The binder covers an acidic surface of a lipoprotein from Bacillales, formed by a helix, a short strand and the loop between them. Glutamates and aspartates surround a patch of aromatic and aliphatic side chains. The binder is a helical minibinder of 82 residues. All structures here are computed rather than measured, so every effect on binding is a prediction.

Target sequence, which may be one domain of the protein: MKTIKRILFICSIPFLLSACITEEYGLLNASTEDIQEMLDKNQTGFVLIKDEEGSQLLRNAEKAFLEKEQPAMQFDVFRNDASNENEDGLSNNPFRHSMPNVNTVYYINKGNVVEEYDLELSLDNQQETLEEFIEIAGDSHEQ

Starting binder sequence: SSLEALKAEIRKLLKYIRFKVKVVFLQPVKYYQGLIQRVEASGDYGDAEKQRIIDEYNQPIAAIDAEEQKPMDVFDGMIAGV

Computed backbone of the complex, before any changes:
Amino acid sequence: MKTIKRILFICSIPFLLSACITEEYGLLNASTEDIQEMLDKNQTGFVLIKDEEGSQLLRNAEKAFLEKEQPAMQFDVFRNDASNENEDGLSNNPFRHSMPNVNTVYYINKGNVVEEYDLELSLDNQQETLEEFIEIAGDSHEQ
Amino acid sequence: SSLEALKAEIRKLLKYIRFKVKVVFLQPVKYYQGLIQRVEASGDYGDAEKQRIIDEYNQPIAAIDAEEQKPMDVFDGMIAGV
């Protein structure tokens, strides 16, 4: 009995540490509150505003963020979380004053939008061009 | 060393400027690709007519790509020479 309890505790400690330091990359679903908190708390990161799911453009974007080992919060103007309801299938972008364009990746540095990239600009190298944006946005605004 | 740190910062700046210049060329490409997508989605054209119109829109795209390559080669040379 005591030996089994110690084994379970020891096994759970490594799991908790892994969960605390595990980083997730790619496109991560975000609520209105998640993005607003990033802005209000002067955090730094990538935000994708989108109006669709499952497109090749979005799959290429996810591959770019995975390759560059970076997270991006993604927000669908038609499919909001429980804290933000759309009427009759209409779009709603609560961030339209600073991040107005759909299918656009924004880089936020200390709560300020400082770079943007339109995913539709890429001709035949959509993933590679976004990878370049991810690198130069971070490098240009390093502390 | 201070010199290697300065070189690294110069490379970062050149890559940033190169990317900004690339985006300038991608704007008109996006415009013509949008026109091609509208033709492809249209029910008003037969397949042969669609292809002729698409080929006409691909001509300015190819010209823009060729004009882009010139400054890209210059930036690549400068970055390699740092």

The starting design meets the target through its first helix. Each trial makes one substitution in the binder and compares it with the reference, the best design up to that point.

Trial 1 is Lys20Glu, at a lysine that forms a salt bridge with target Glu115. The substitution leaves a much weaker predicted binder. No reliable pose emerges, so the new contacts are unknown. The likely cause is that a carboxylate now faces another carboxylate, turning attraction into repulsion.

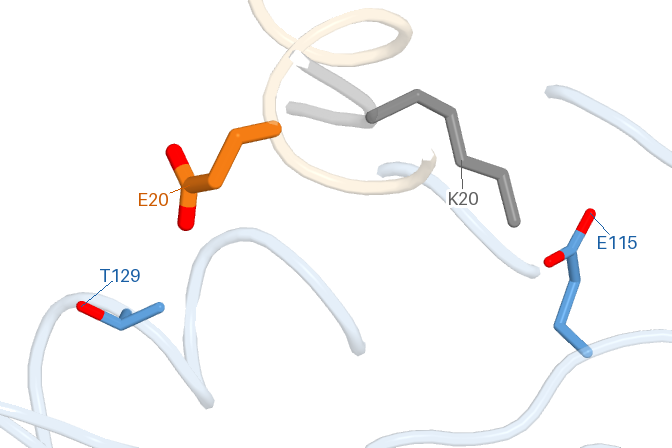
Lys20Glu with target Glu115 and Thr129; in the close-ups the old side chain is gray, the new one orange and target residues blue. In every panel, a dashed line is a polar contact in that particular model; some don't hold up in repeat predictions, and the text doesn't count them.

Trial 2, Arg18Gly, replaces an arginine paired with target Glu132. Predicted binding after the substitution is sharply reduced, and the binder cannot be placed with confidence. Glycine removes the salt bridge and also tends to destabilize helices. Either effect could contribute, and this trial does not separate them.

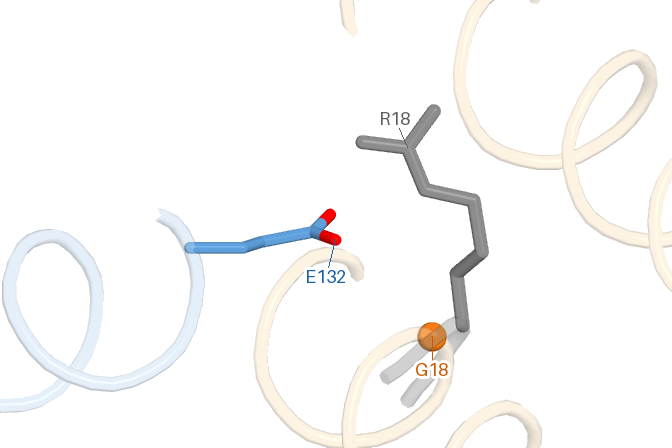
Arg18Gly with target Glu132.

Trial 3 is Val29Tyr, at a first-helix position with no consistent target contact. Engineered into the reference, it greatly loosens predicted binding, and the pose becomes uncertain. No lost contact accounts for this. The larger ring may crowd the binder's own fold or its approach to the target.

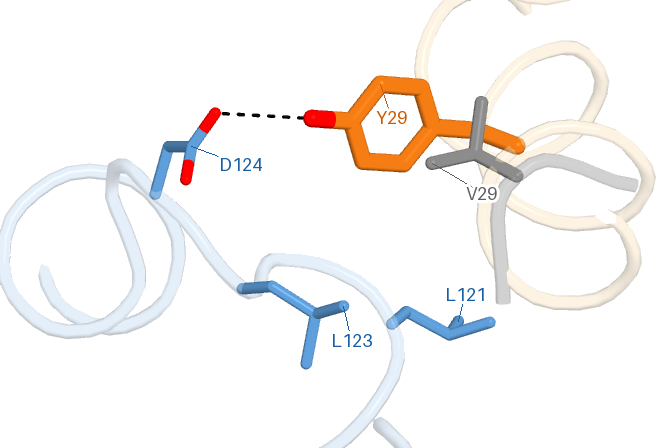
Val29Tyr with target Leu121, Leu123 and Asp124.

Trial 4, Val23Leu, lengthens a side chain that only grazes target Tyr117 and Leu121. The predicted result is essentially no change, and the valine stays. Leucine does rest against Tyr117, but the extra nonpolar contact apparently adds little.

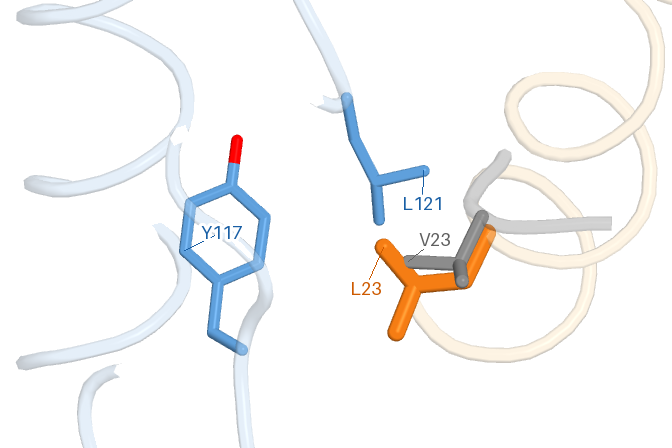
Val23Leu with target Tyr117 and Leu121.

Trial 5 is Phe19Leu. The phenylalanine lies against target Tyr117, Thr129, Glu132, Phe133 and Ile136, where strand and helix meet. With leucine present, the binder's hold is expected to loosen. The binder adopts a different pose, in which Leu19 keeps the contacts with the target helix but loses Tyr117. Leucine is probably too small to span the site as the flat ring does.

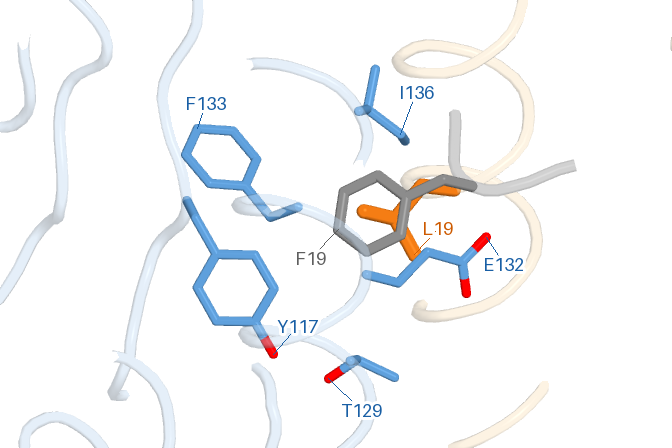
Phe19Leu with target Tyr117, Thr129, Glu132, Phe133 and Ile136.

Trial 6, Glu40Arg, reverses the charge of a first-helix residue that has no steady partner on the target. With arginine introduced, binding is predicted to improve, and this design becomes the reference. Arg40 makes no steady contact either, so direct interactions do not explain the gain. A more positive binder may be better attracted to the acidic surface from a distance.

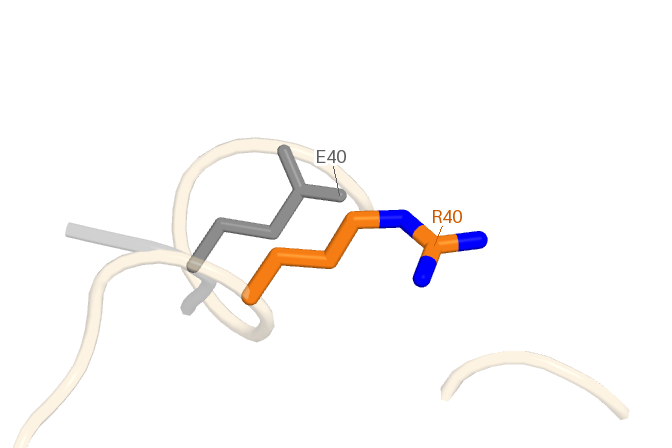
Glu40Arg, with no target residue close enough to be drawn.

Trial 7, Phe19Asp, returns to the ring lying among target Tyr117, Phe133, Ile136 and their neighbors. It leaves a far weaker predicted binder, with no dependable pose. Aspartate is short and charged, so it would probably give up the nonpolar packing while bringing negative charge close to target Glu132.

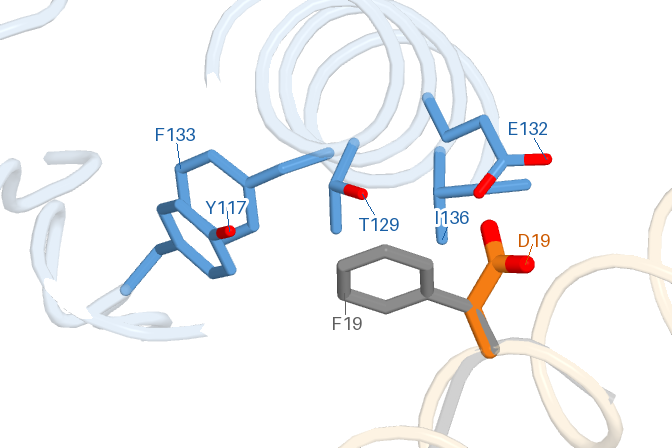
Phe19Asp, laid onto the earlier design's pose, with target Tyr117, Thr129, Glu132, Phe133 and Ile136.

Trial 8, Phe19Tyr, adds a hydroxyl to that same ring, with its contacts across the target strand and helix. Predicted binding after this substitution falls steeply, and the binder's position is unresolved. An aromatic ring alone therefore seems insufficient. The site may lack either room for the hydroxyl or a hydrogen-bond partner for it.

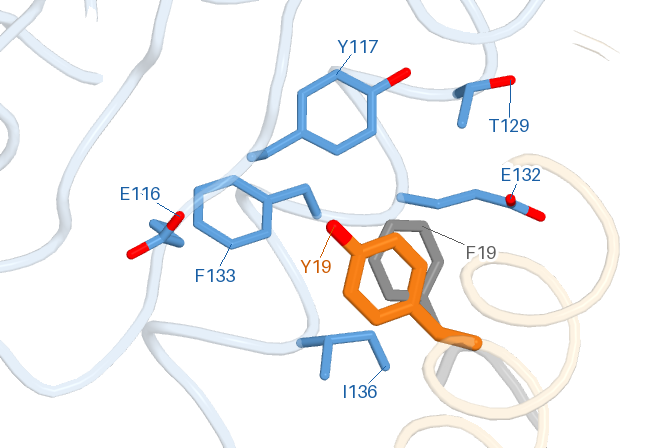
Phe19Tyr, laid onto the earlier design's pose, with target Glu116, Tyr117, Thr129, Glu132, Phe133 and Ile136.

Trial 9 is Gln37Val, at a glutamine that just brushes target Leu123. Built into the reference, it roughly preserves predicted binding and is not carried forward. Valine has no lasting contact with the target, which suggests that the original one matters little.

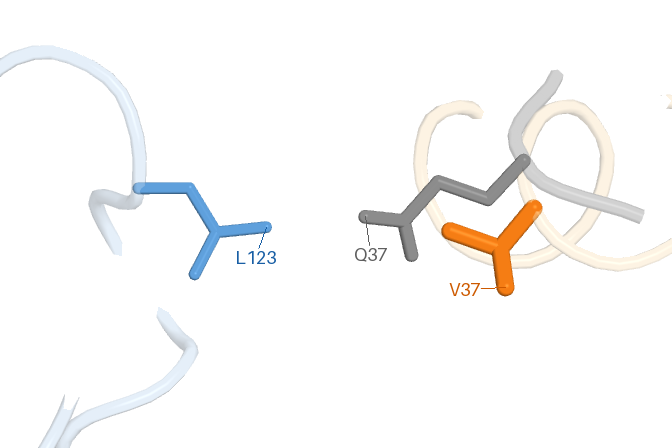
Gln37Val with target Leu123.

Trial 10, Asp65Tyr, changes a residue on the binder's second helix that makes no regular target contact. The prediction is a gain, and the design, now carrying Arg40 and Tyr65, becomes the reference. Tyr65 lies against target Asp124 and hydrogen-bonds to it, drawing the second helix into the interface. This new contact is a likely source of the gain, and removing a negative charge may also help. The improvement comes even though binder Glu9 now sits near the like-charged target Glu142.

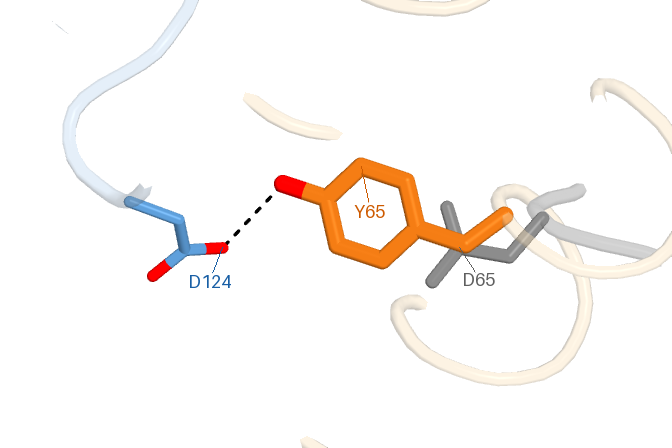
Asp65Tyr with target Asp124.

Trial 11 applies Phe19Leu to this new reference, where the ring still contacts target Tyr117, Thr129, Glu132, Phe133 and Ile136. With leucine in place, the modelled hold loosens severely, and this time no trustworthy pose is found. Arg40 and Tyr65 evidently do not compensate for the missing ring. Leucine, aspartate and tyrosine all fall short here, consistent with a site that needs both the size and the nonpolar character of phenylalanine.

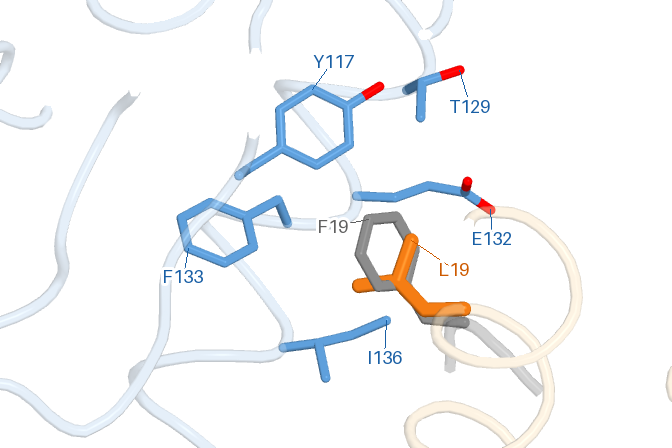
Phe19Leu with target Tyr117, Thr129, Glu132, Phe133 and Ile136.

Trial 12, Leu26Phe, enlarges a side chain that rests on target Leu121. If phenylalanine is introduced, binding is expected to weaken greatly. The ring touches target Asp118 and Glu120 as well as Leu121, but the pose shifts. Binder Lys12 loses its salt bridge with target Glu142, and Phe19 loses contact with target Thr129, while Glu9 moves away from Glu142. The added bulk probably displaces the helix, costing more elsewhere than it gains locally.

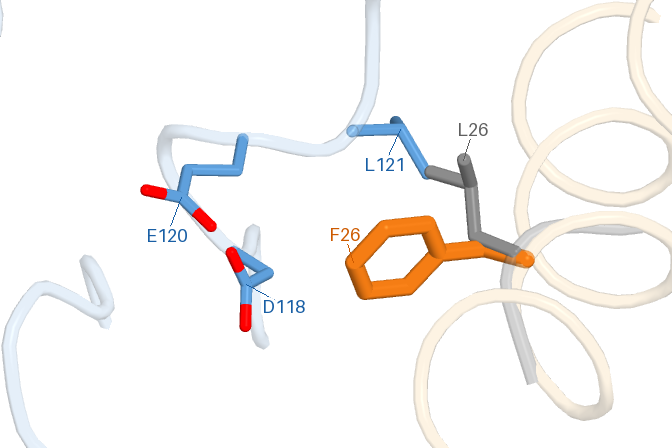
Leu26Phe with target Asp118, Glu120 and Leu121, the old binder laid onto the new pose.

Trial 13, Tyr65Phe, removes the hydroxyl from the tyrosine that touches and hydrogen-bonds to target Asp124. It leaves a weaker predicted binder. Phe65 has no persistent target contact, and binder Val23 loses the packing it has on target Leu121 in the reference. Since only the hydroxyl differs, the hydrogen bond is probably what holds the ring against the target.

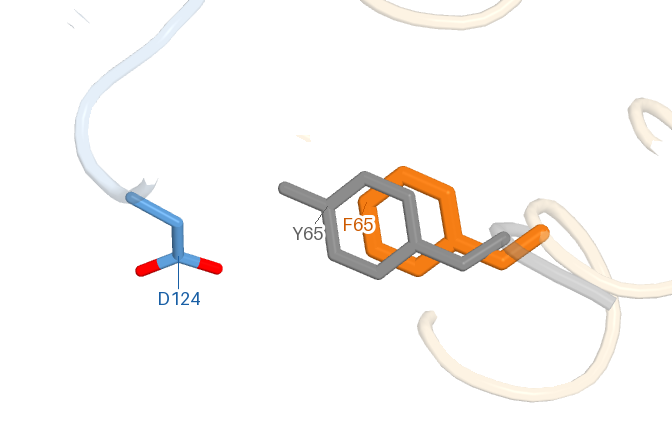
Tyr65Phe with target Asp124.

Trial 14 is Lys15Phe, at a lysine in only marginal contact with target Glu135 and Ile136. Binding after the substitution is predicted to be much reduced. The binder takes a different pose, with Phe15 against target Glu116. An added ring may favor this other arrangement, and the lost positive charge may have mattered near Glu135 even without a salt bridge.

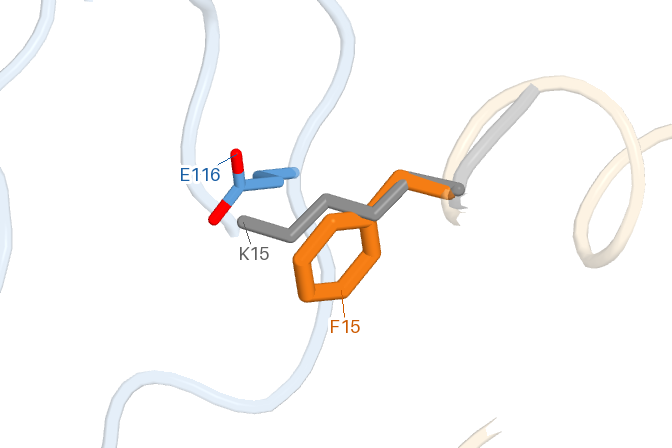
Lys15Phe with target Glu116, the old binder laid onto the new pose.

Trial 15, Lys20His, revisits the lysine that pairs with target Glu115. Placed in the reference, histidine keeps predicted binding about level, and the lysine is retained. His20 hydrogen-bonds to Glu115, and binder Glu9 is no longer close to target Glu142. Together with Lys20Glu, this suggests that a full positive charge is optional at this position, where a hydrogen-bond donor can serve and an acid cannot.

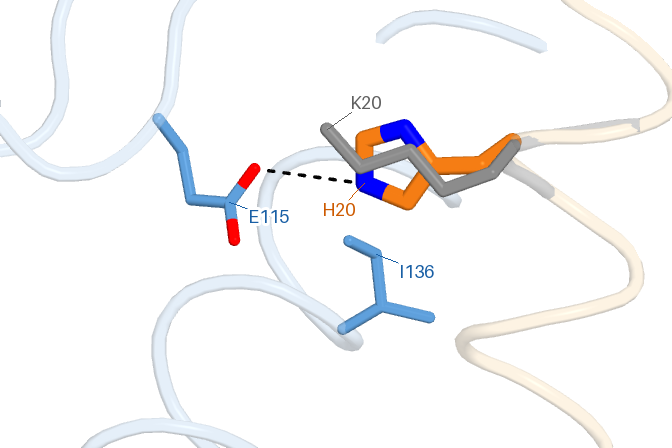
Lys20His with target Glu115 and Ile136.

Trial 16 is Lys30Tyr. The lysine forms salt bridges with target Asp118 and Glu120 and lies along Glu120 and Leu121. The computed result is a large loss. Tyrosine keeps that packing and hydrogen-bonds to Glu120, but the salt bridges are gone, the pose shifts, and binder Val23 comes away from Leu121. A neutral, rigid ring seems a poor replacement for a flexible cation that can serve both carboxylates.

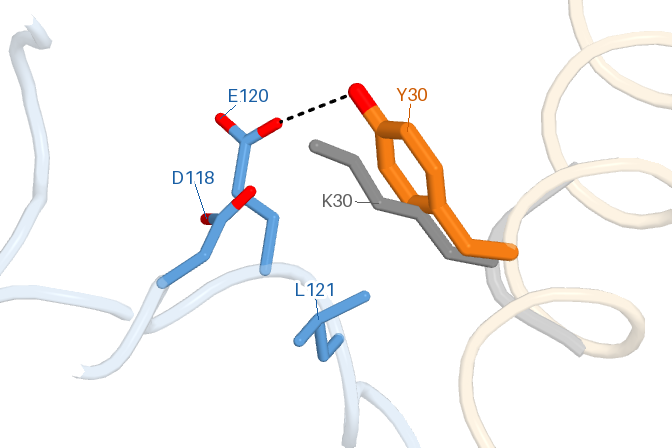
Lys30Tyr with target Asp118, Glu120 and Leu121.

Trial 17, Gln33Arg, replaces a glutamine that, in the reference, touches target Leu123 and hydrogen-bonds to Asp124. With arginine present, the hold is predicted to loosen greatly. Yet Arg33 packs against both residues and forms a salt bridge with Asp124, binder Val23 gains contact with target Tyr117, and Glu9 moves away from target Glu142. These contacts do not explain the loss. One possibility is that the longer side chain competes with Tyr65 around Asp124.

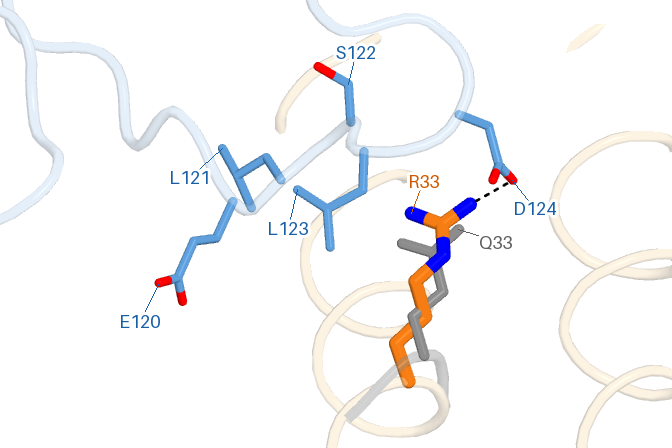
Gln33Arg with target Glu120, Leu121, Ser122, Leu123 and Asp124.

The best design overall is the one from trial 10, carrying Glu40Arg and Asp65Tyr. It is predicted to bind far better than the starting design, and its interface is modelled with confidence.

Final binder sequence: SSLEALKAEIRKLLKYIRFKVKVVFLQPVKYYQGLIQRVRASGDYGDAEKQRIIDEYNQPIAAIYAEEQKPMDVFDGMIAGV

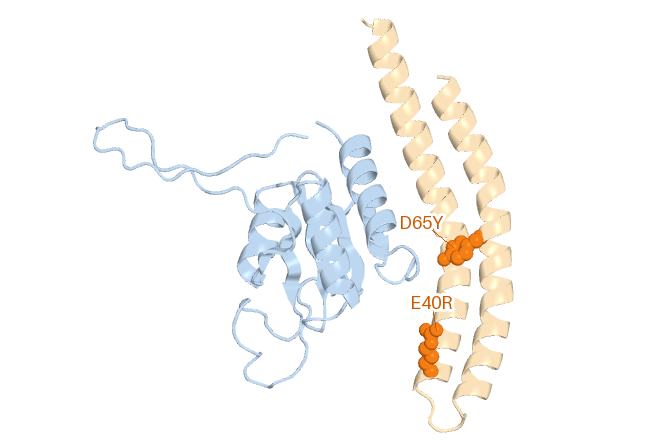
The final complex, with the target pale blue, the binder pale orange and the side chains that differ from the start, Arg40 and Tyr65, as orange spheres.

For this target, the predictions favor a closely fitted nonpolar center bordered by basic and hydrogen-bonding side chains. Binder position 19 calls for phenylalanine, set against target Tyr117, Phe133 and Ile136. Leucine suits position 26 against target Leu121, and position 23 accepts valine or leucine. Around them, the predictions favor Arg18 at target Glu132, Lys30 at target Asp118 and Glu120, and lysine or histidine at position 20 facing target Glu115. Target Asp124 is best served by the neutral donors Gln33 and Tyr65, and arginine is preferred to glutamate at position 40 despite making no direct contact. Binder Lys12, Tyr16, Lys22 and Gln27 also contribute modelled contacts, although no trial tests them.

The predictions disfavor an acid at position 20, glycine at 18, leucine, aspartate or tyrosine at 19, phenylalanine at 65, and aromatic rings at 15, 26, 29 and 30. They also disfavor arginine at 33, showing that even on this acidic surface an added salt bridge need not improve predicted binding.